User: How does a small helical binder grip a surface where exposed hydrocarbon lies among charged side chains? The target is an HTH AraC/XylS-type domain-containing protein from Microvirga, and the starting design is a 67-residue minibinder.

Target: MTTHLLVSMPALAAEPEPGADPLLEEQIKQMKGGPGSEWAGDIRRLLCTWLTSHRCSADAMADLLAMSRRTFDRRLKSRGTSYRALANEIRFEVACRLLKDTEMSLIQIAAALGYSEASAFTRAFRGWSGQAPSAWRAAH

Starting binder: MSKKEKKKKEKRKRELKAVVQLAQMFNPRGPPIRVPEDASEEEIQKILEENIEDNKFLKELLKKLKQ

Model: It has to cover the nonpolar patches while leaving nearby charges either paired or in water. Here the target's Cys48, Ile90, Val94, Leu98 and Met104 share a mostly helical face with Arg45, Arg97 and Glu103. All the structures and outcomes come from prediction, and none from a binding measurement. Each trial is compared with the template, the best design up to that point.

User: The binder's Phe57, in helix 3, packs against the target's Thr49, Leu51, Thr52 and Val94, and shares a backbone hydrogen bond with Thr49. How does predicted binding shift, if at all, with F57Y?

Model: It shifts sharply downward, and no reliable bound arrangement emerges. Tyrosine adds only a hydroxyl, so the ring probably sits where there is no room or hydrogen-bonding partner for one.

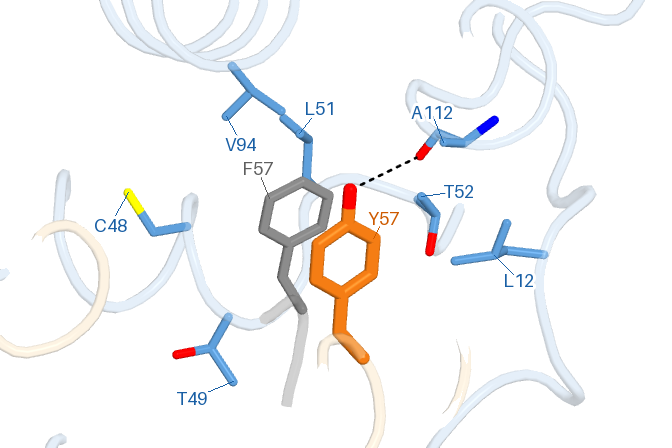
F57Y near the target's Thr49, Leu51, Thr52 and Val94, with the old side chain gray, the new one orange and target residues blue. In every panel, a dashed line is a polar contact in that particular model; the text goes by what most predictions agree on, which may be fewer bonds.

User: In binder helix 1, Glu15 rests on the target's Thr102 and Gln21 on its Arg97. True or false: E15L with Q21M strengthens predicted binding.

Model: False; it gets much weaker, and the binder's placement becomes uncertain. Both mutations set nonpolar groups against polar neighbours, which may be the cost, but their effects cannot be separated.

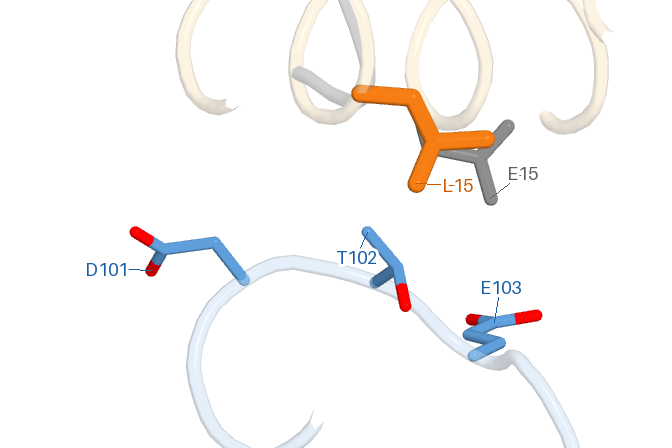
E15L, overlaid on the template's pose, beside the target's Asp101, Thr102 and Glu103.

User: Ala18, also in binder helix 1, touches the target's Arg97. True or false: relative to the template, A18G would favor binding in the model.

Model: False; the model disfavors it and cannot place the binder with confidence. Glycine removes the methyl group and makes a helix more flexible, and either could loosen the fit.

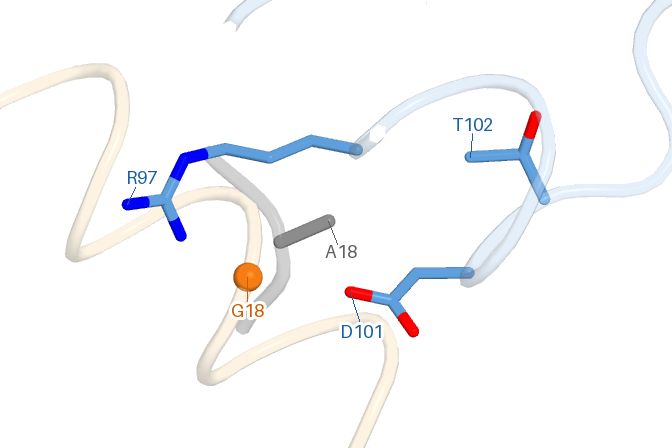
A18G with the target's Arg97, Asp101 and Thr102.

User: Further along that helix, Met25 lies against the target's Glu93, and Phe26 against its Cys48, Ile90 and Val94. How do M25V and F26L together alter predicted recognition?

Model: It worsens greatly, leaving no dependable pose. Leucine may cover the nonpolar patch less well than a ring, and valine is shorter than methionine and less suited to helices. Either could be responsible.

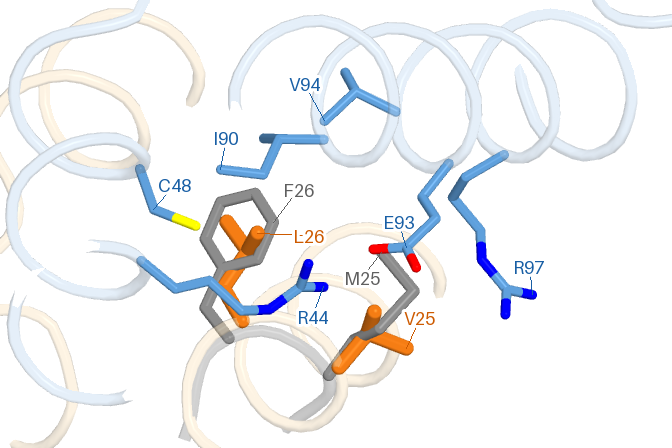
M25V and F26L, overlaid on the template's pose, near the target's Cys48, Ile90, Glu93 and Val94.

User: The binder's loop residue Asn55 only grazes the target's Leu23, Cys48 and Thr49, while Phe57 holds its place by Leu51 and Val94. Determine whether computed binding rises after N55M with F57M.

Model: No, it falls, and the new contacts are uncertain. A flexible methionine may be a poor substitute for the flat ring at 57, though the mutation at 55 could contribute.

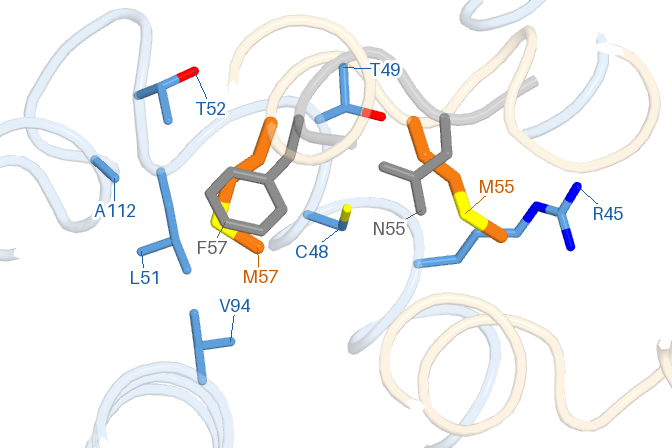
N55M and F57M near the target's Cys48, Thr49, Leu51 and Val94.

User: Arg29, in a binder loop, forms a salt bridge with the target's Glu38 but also sits near its positively charged Arg45. Is the modelled interaction likely to be reinforced by R29H?

Model: No, it is likely left about as is, so the template stays. His29 makes no lasting contact with the target. Losing an attraction and a repulsion together may roughly cancel out.

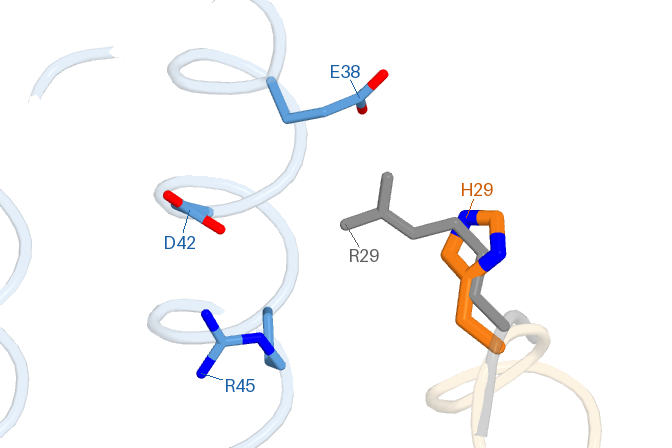
R29H with the target's Glu38, Asp42 and Arg45.

User: Lys11 in binder helix 1 touches the target's Glu103, and Lys56, at the start of helix 3, brushes its Asp21 and Thr49. Which way does predicted binding move, if any, with K11R and K56P?

Model: It moves upward, and both mutations enter the template. Arg11 adds a salt bridge to Glu103, Pro56 nestles against the target's Leu23, Thr49 and Trp50, and the binder's Asn55 now packs against Thr49. Arginine offers a broad charged group for pairing, while proline suits a helix's first turn and supplies a nonpolar ring. Either or both may account for the gain.

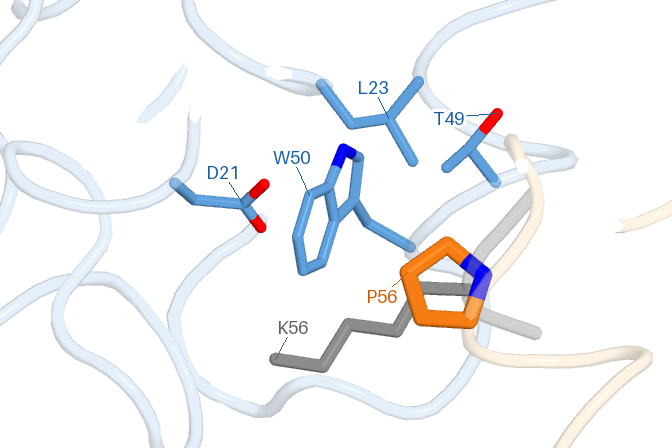
K56P with the target's Asp21, Leu23, Thr49 and Trp50.

User: In this template, Arg14 of helix 1 also pairs with the target's Glu103, and Phe57 packs against its Leu51, Thr52 and Val94. True or false: R14Y with F57Q strengthens computed binding.

Model: False; it gets far weaker, with no trustworthy pose. The pair removes a charge partner and puts a polar amide in the ring's place. The latter fits the earlier losses at 57, but is not isolated here.

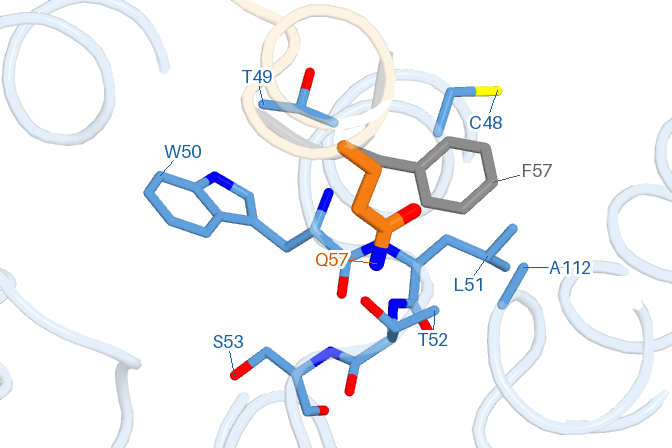
F57Q, overlaid on the template's pose, near the target's Thr49, Leu51 and Thr52.

User: The binder's Glu15 touches the target's Thr102 and hydrogen-bonds to the backbone of its Glu103. Leu65, in helix 3, contacts the target's Thr102 and Met104. True or false: E15D with L65F would favor predicted binding over the template.

Model: False; the prediction strongly disfavors it and settles on no clear arrangement. One side chain shortens and the other grows beside the same target loop, and this trial cannot say which matters.

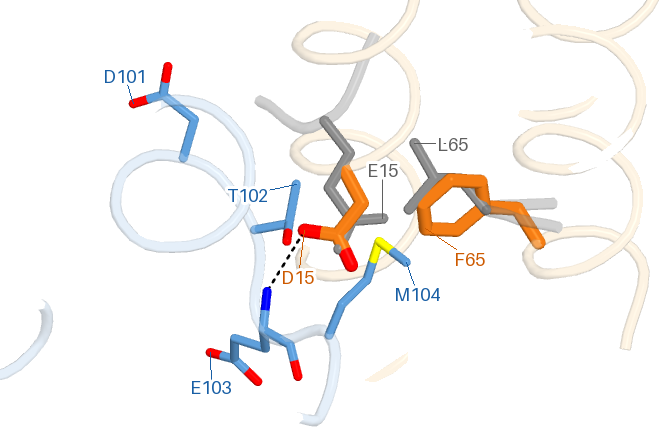
E15D and L65F around the target's Thr102, Glu103 and Met104.

User: The binder's loop residue Glu53 has no stable target contact, while Leu61 in helix 3 packs against the target's Leu98 and Met104. What do E53V and L61Y do to modelled recognition?

Model: It worsens severely, and the pose is unresolved. Tyrosine may be too bulky or polar for leucine's nonpolar seat, although valine could also disturb the binder's loop.

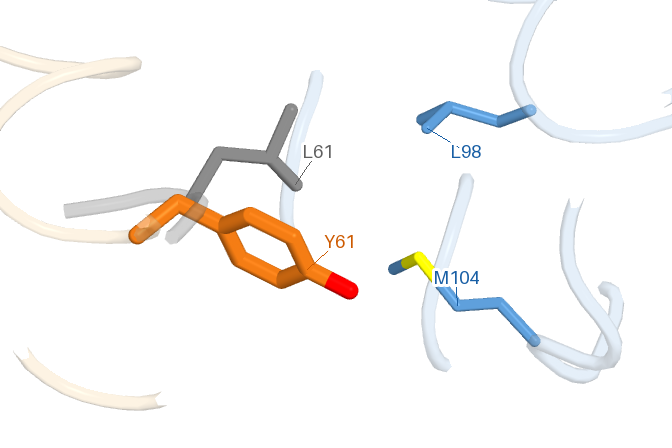
L61Y, overlaid on the template's pose, with the target's Leu98 and Met104.

User: Return to the binder's Glu15, which meets the target's Thr102 and Glu103 backbone. Determine whether predicted binding rises after E15D alone.

Model: No, it falls steeply. Asp15 keeps both contacts, the binder's Arg14 now packs against Glu103, and its Ala18 moves from the target's Arg97 to Asp101. These contacts do not explain so large a loss; perhaps the shorter side chain pulls helix 1 out of position. This mutation alone could account for the earlier loss with L65F.

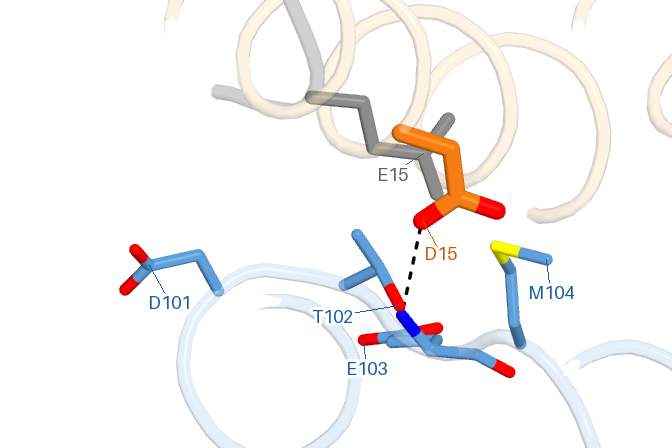
E15D with the target's Asp101, Thr102 and Glu103.

User: The binder's Asn55 rests against the target's Thr49. Is N55E expected to reinforce the interaction?

Model: Yes, the prediction is for strong reinforcement, and N55E joins the template. Glu55 forms a salt bridge with the target's Arg45 and a hydrogen bond with Thr49. The binder's Asn27 also packs against Arg45 and hydrogen-bonds to it. Glutamate seems to have the reach and charge to hold that arginine where both binder loops can engage it.

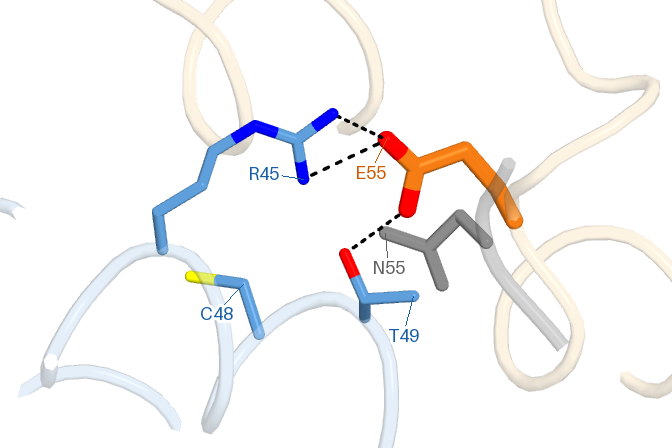
N55E with the target's Arg45, Cys48 and Thr49.

User: The binder's Phe26 covers the target's Cys48, Ile90 and Val94, whereas Lys64 in helix 3 now has no persistent target contact. Where does computed binding go with F26Y and K64G?

Model: It goes far downward, with no confidently placed complex. A hydroxyl may be unwelcome on that nonpolar patch, and glycine may weaken helix 3; the two are confounded.

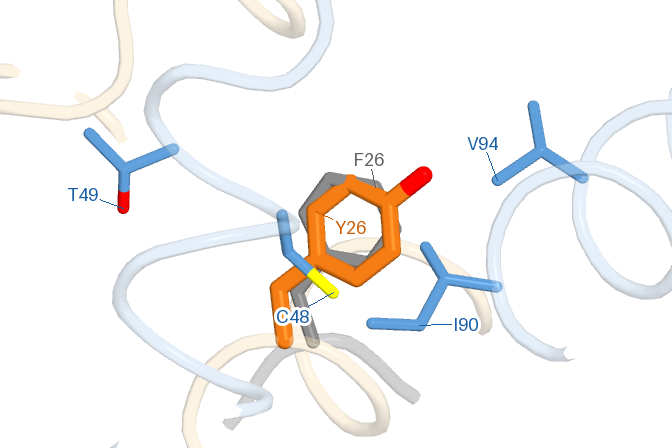
F26Y near the target's Cys48, Ile90 and Val94.

User: Gly30, in a binder loop, makes no regular target contact, and Leu65 lies against the target's Thr102 and Met104. True or false: G30L with L65F strengthens predicted binding.

Model: False; it weakens greatly, and the pose is in doubt. The loop may need glycine's backbone freedom, or phenylalanine may crowd Met104. Both trials containing L65F carry another mutation, so its own effect is unknown.

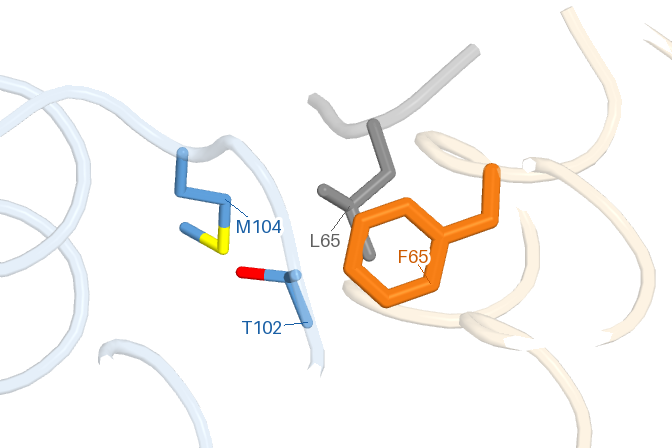
L65F beside the target's Thr102 and Met104.

User: The binder's Glu55 bridges to the target's Arg45 and hydrogen-bonds to its Thr49. True or false: compared with the template, E55S would favor modelled binding.

Model: False; the model disfavors it. Ser55 only skims Thr49, and the salt bridge is gone. So are the binder's hydrogen bonds from Asn27 to Arg45 and from the Phe57 backbone to Thr49, although its Arg29 picks up a salt bridge with the target's Glu38. This suggests that glutamate supports the neighbouring contacts as well as making its own.

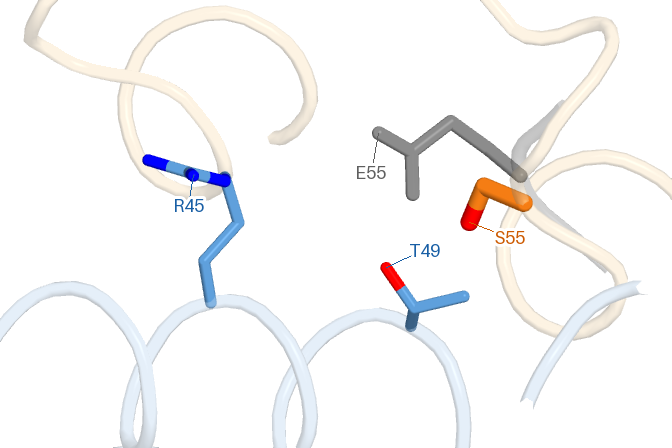
E55S with the target's Arg45 and Thr49.

User: Consider the binder's Phe26 again, on the target's Cys48, Ile90 and Val94. How does F26D by itself affect predicted recognition?

Model: It worsens drastically, and no credible pose remains. Aspartate gives up the ring and brings a charge to a nonpolar patch. Along with the paired trials involving leucine and tyrosine, this suggests a site that prefers a large, wholly nonpolar side chain.

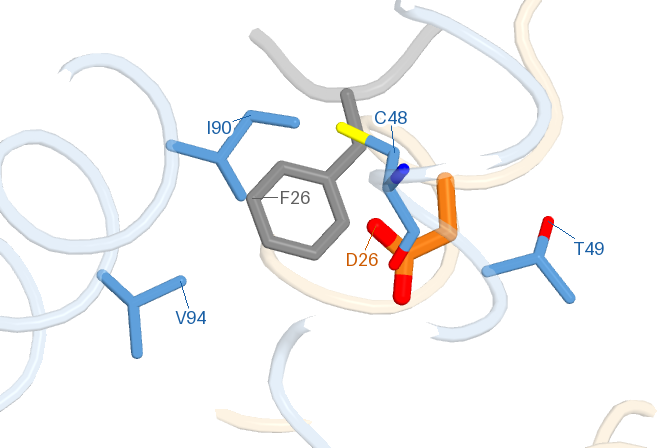
F26D near the target's Cys48, Ile90 and Val94.

User: The binder's Gln21 lies along the target's Arg97, and its loop residue Asn27 touches and hydrogen-bonds to the target's Arg45. Determine whether computed binding rises after Q21L with N27S.

Model: No, it drops a long way, and the contacts cannot be read reliably. Serine may fall short of Arg45, and leucine may suit Arg97's polar surroundings poorly, but neither is tested alone.

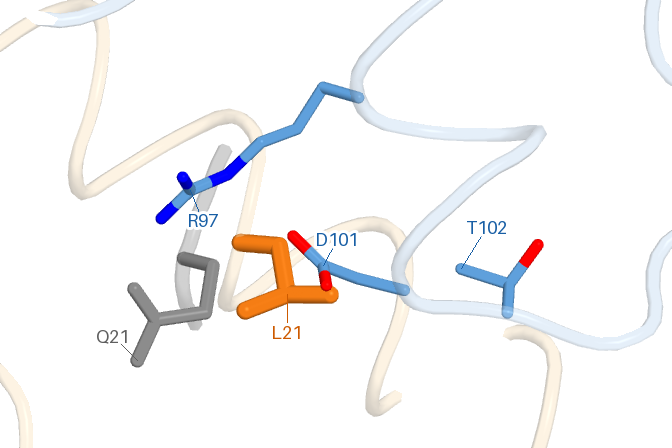
Q21L near the target's Arg97, Asp101 and Thr102.

User: Which design comes out best overall?

Model: The template carrying K11R, N55E and K56P. It is predicted to bind far better than the starting design, with a confidently modelled interface.

Final binder: MSKKEKKKKERRKRELKAVVQLAQMFNPRGPPIRVPEDASEEEIQKILEENIEDEPFLKELLKKLKQ

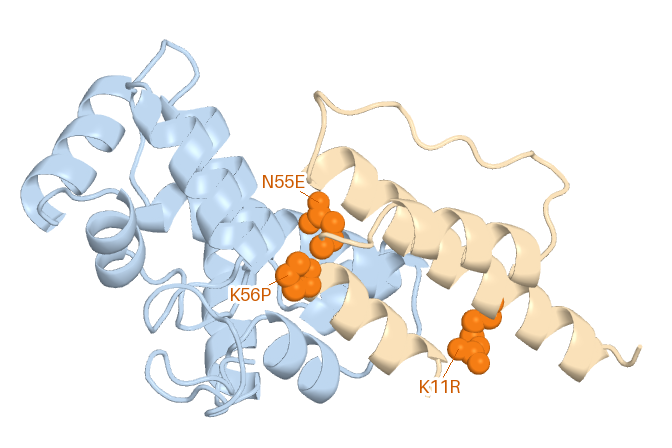
The final complex, with the target pale blue, the binder pale orange and the side chains that differ from the start as orange spheres.

User: What does this target want from a binder?

Model: The predictions favor a nonpolar core with well-placed polar partners around it. At the core are the binder's Phe26, on the target's Cys48, Ile90 and Val94, and Phe57, on its Leu51, Thr52 and Val94. The binder's Leu22, Leu61 and Leu65 extend that cover toward the target's Leu98 and Met104, though none is varied alone.

Around the core, the predictions favor glutamate at binder position 55 for the target's Arg45 and Thr49, with Asn27 alongside. They also favor the full length of Glu15 at the target's Thr102 and Glu103, and Ala18 over glycine against its Arg97. Arg11, facing the target's Glu103, and Pro56, by its Leu23 and Trp50, are favored as a pair, while position 29 tolerates histidine.

The clearest things to avoid in the model are a hydroxyl on the ring at 57, an aspartate at 26, a glycine at 18, and shorter side chains in place of the glutamates at 15 and 55.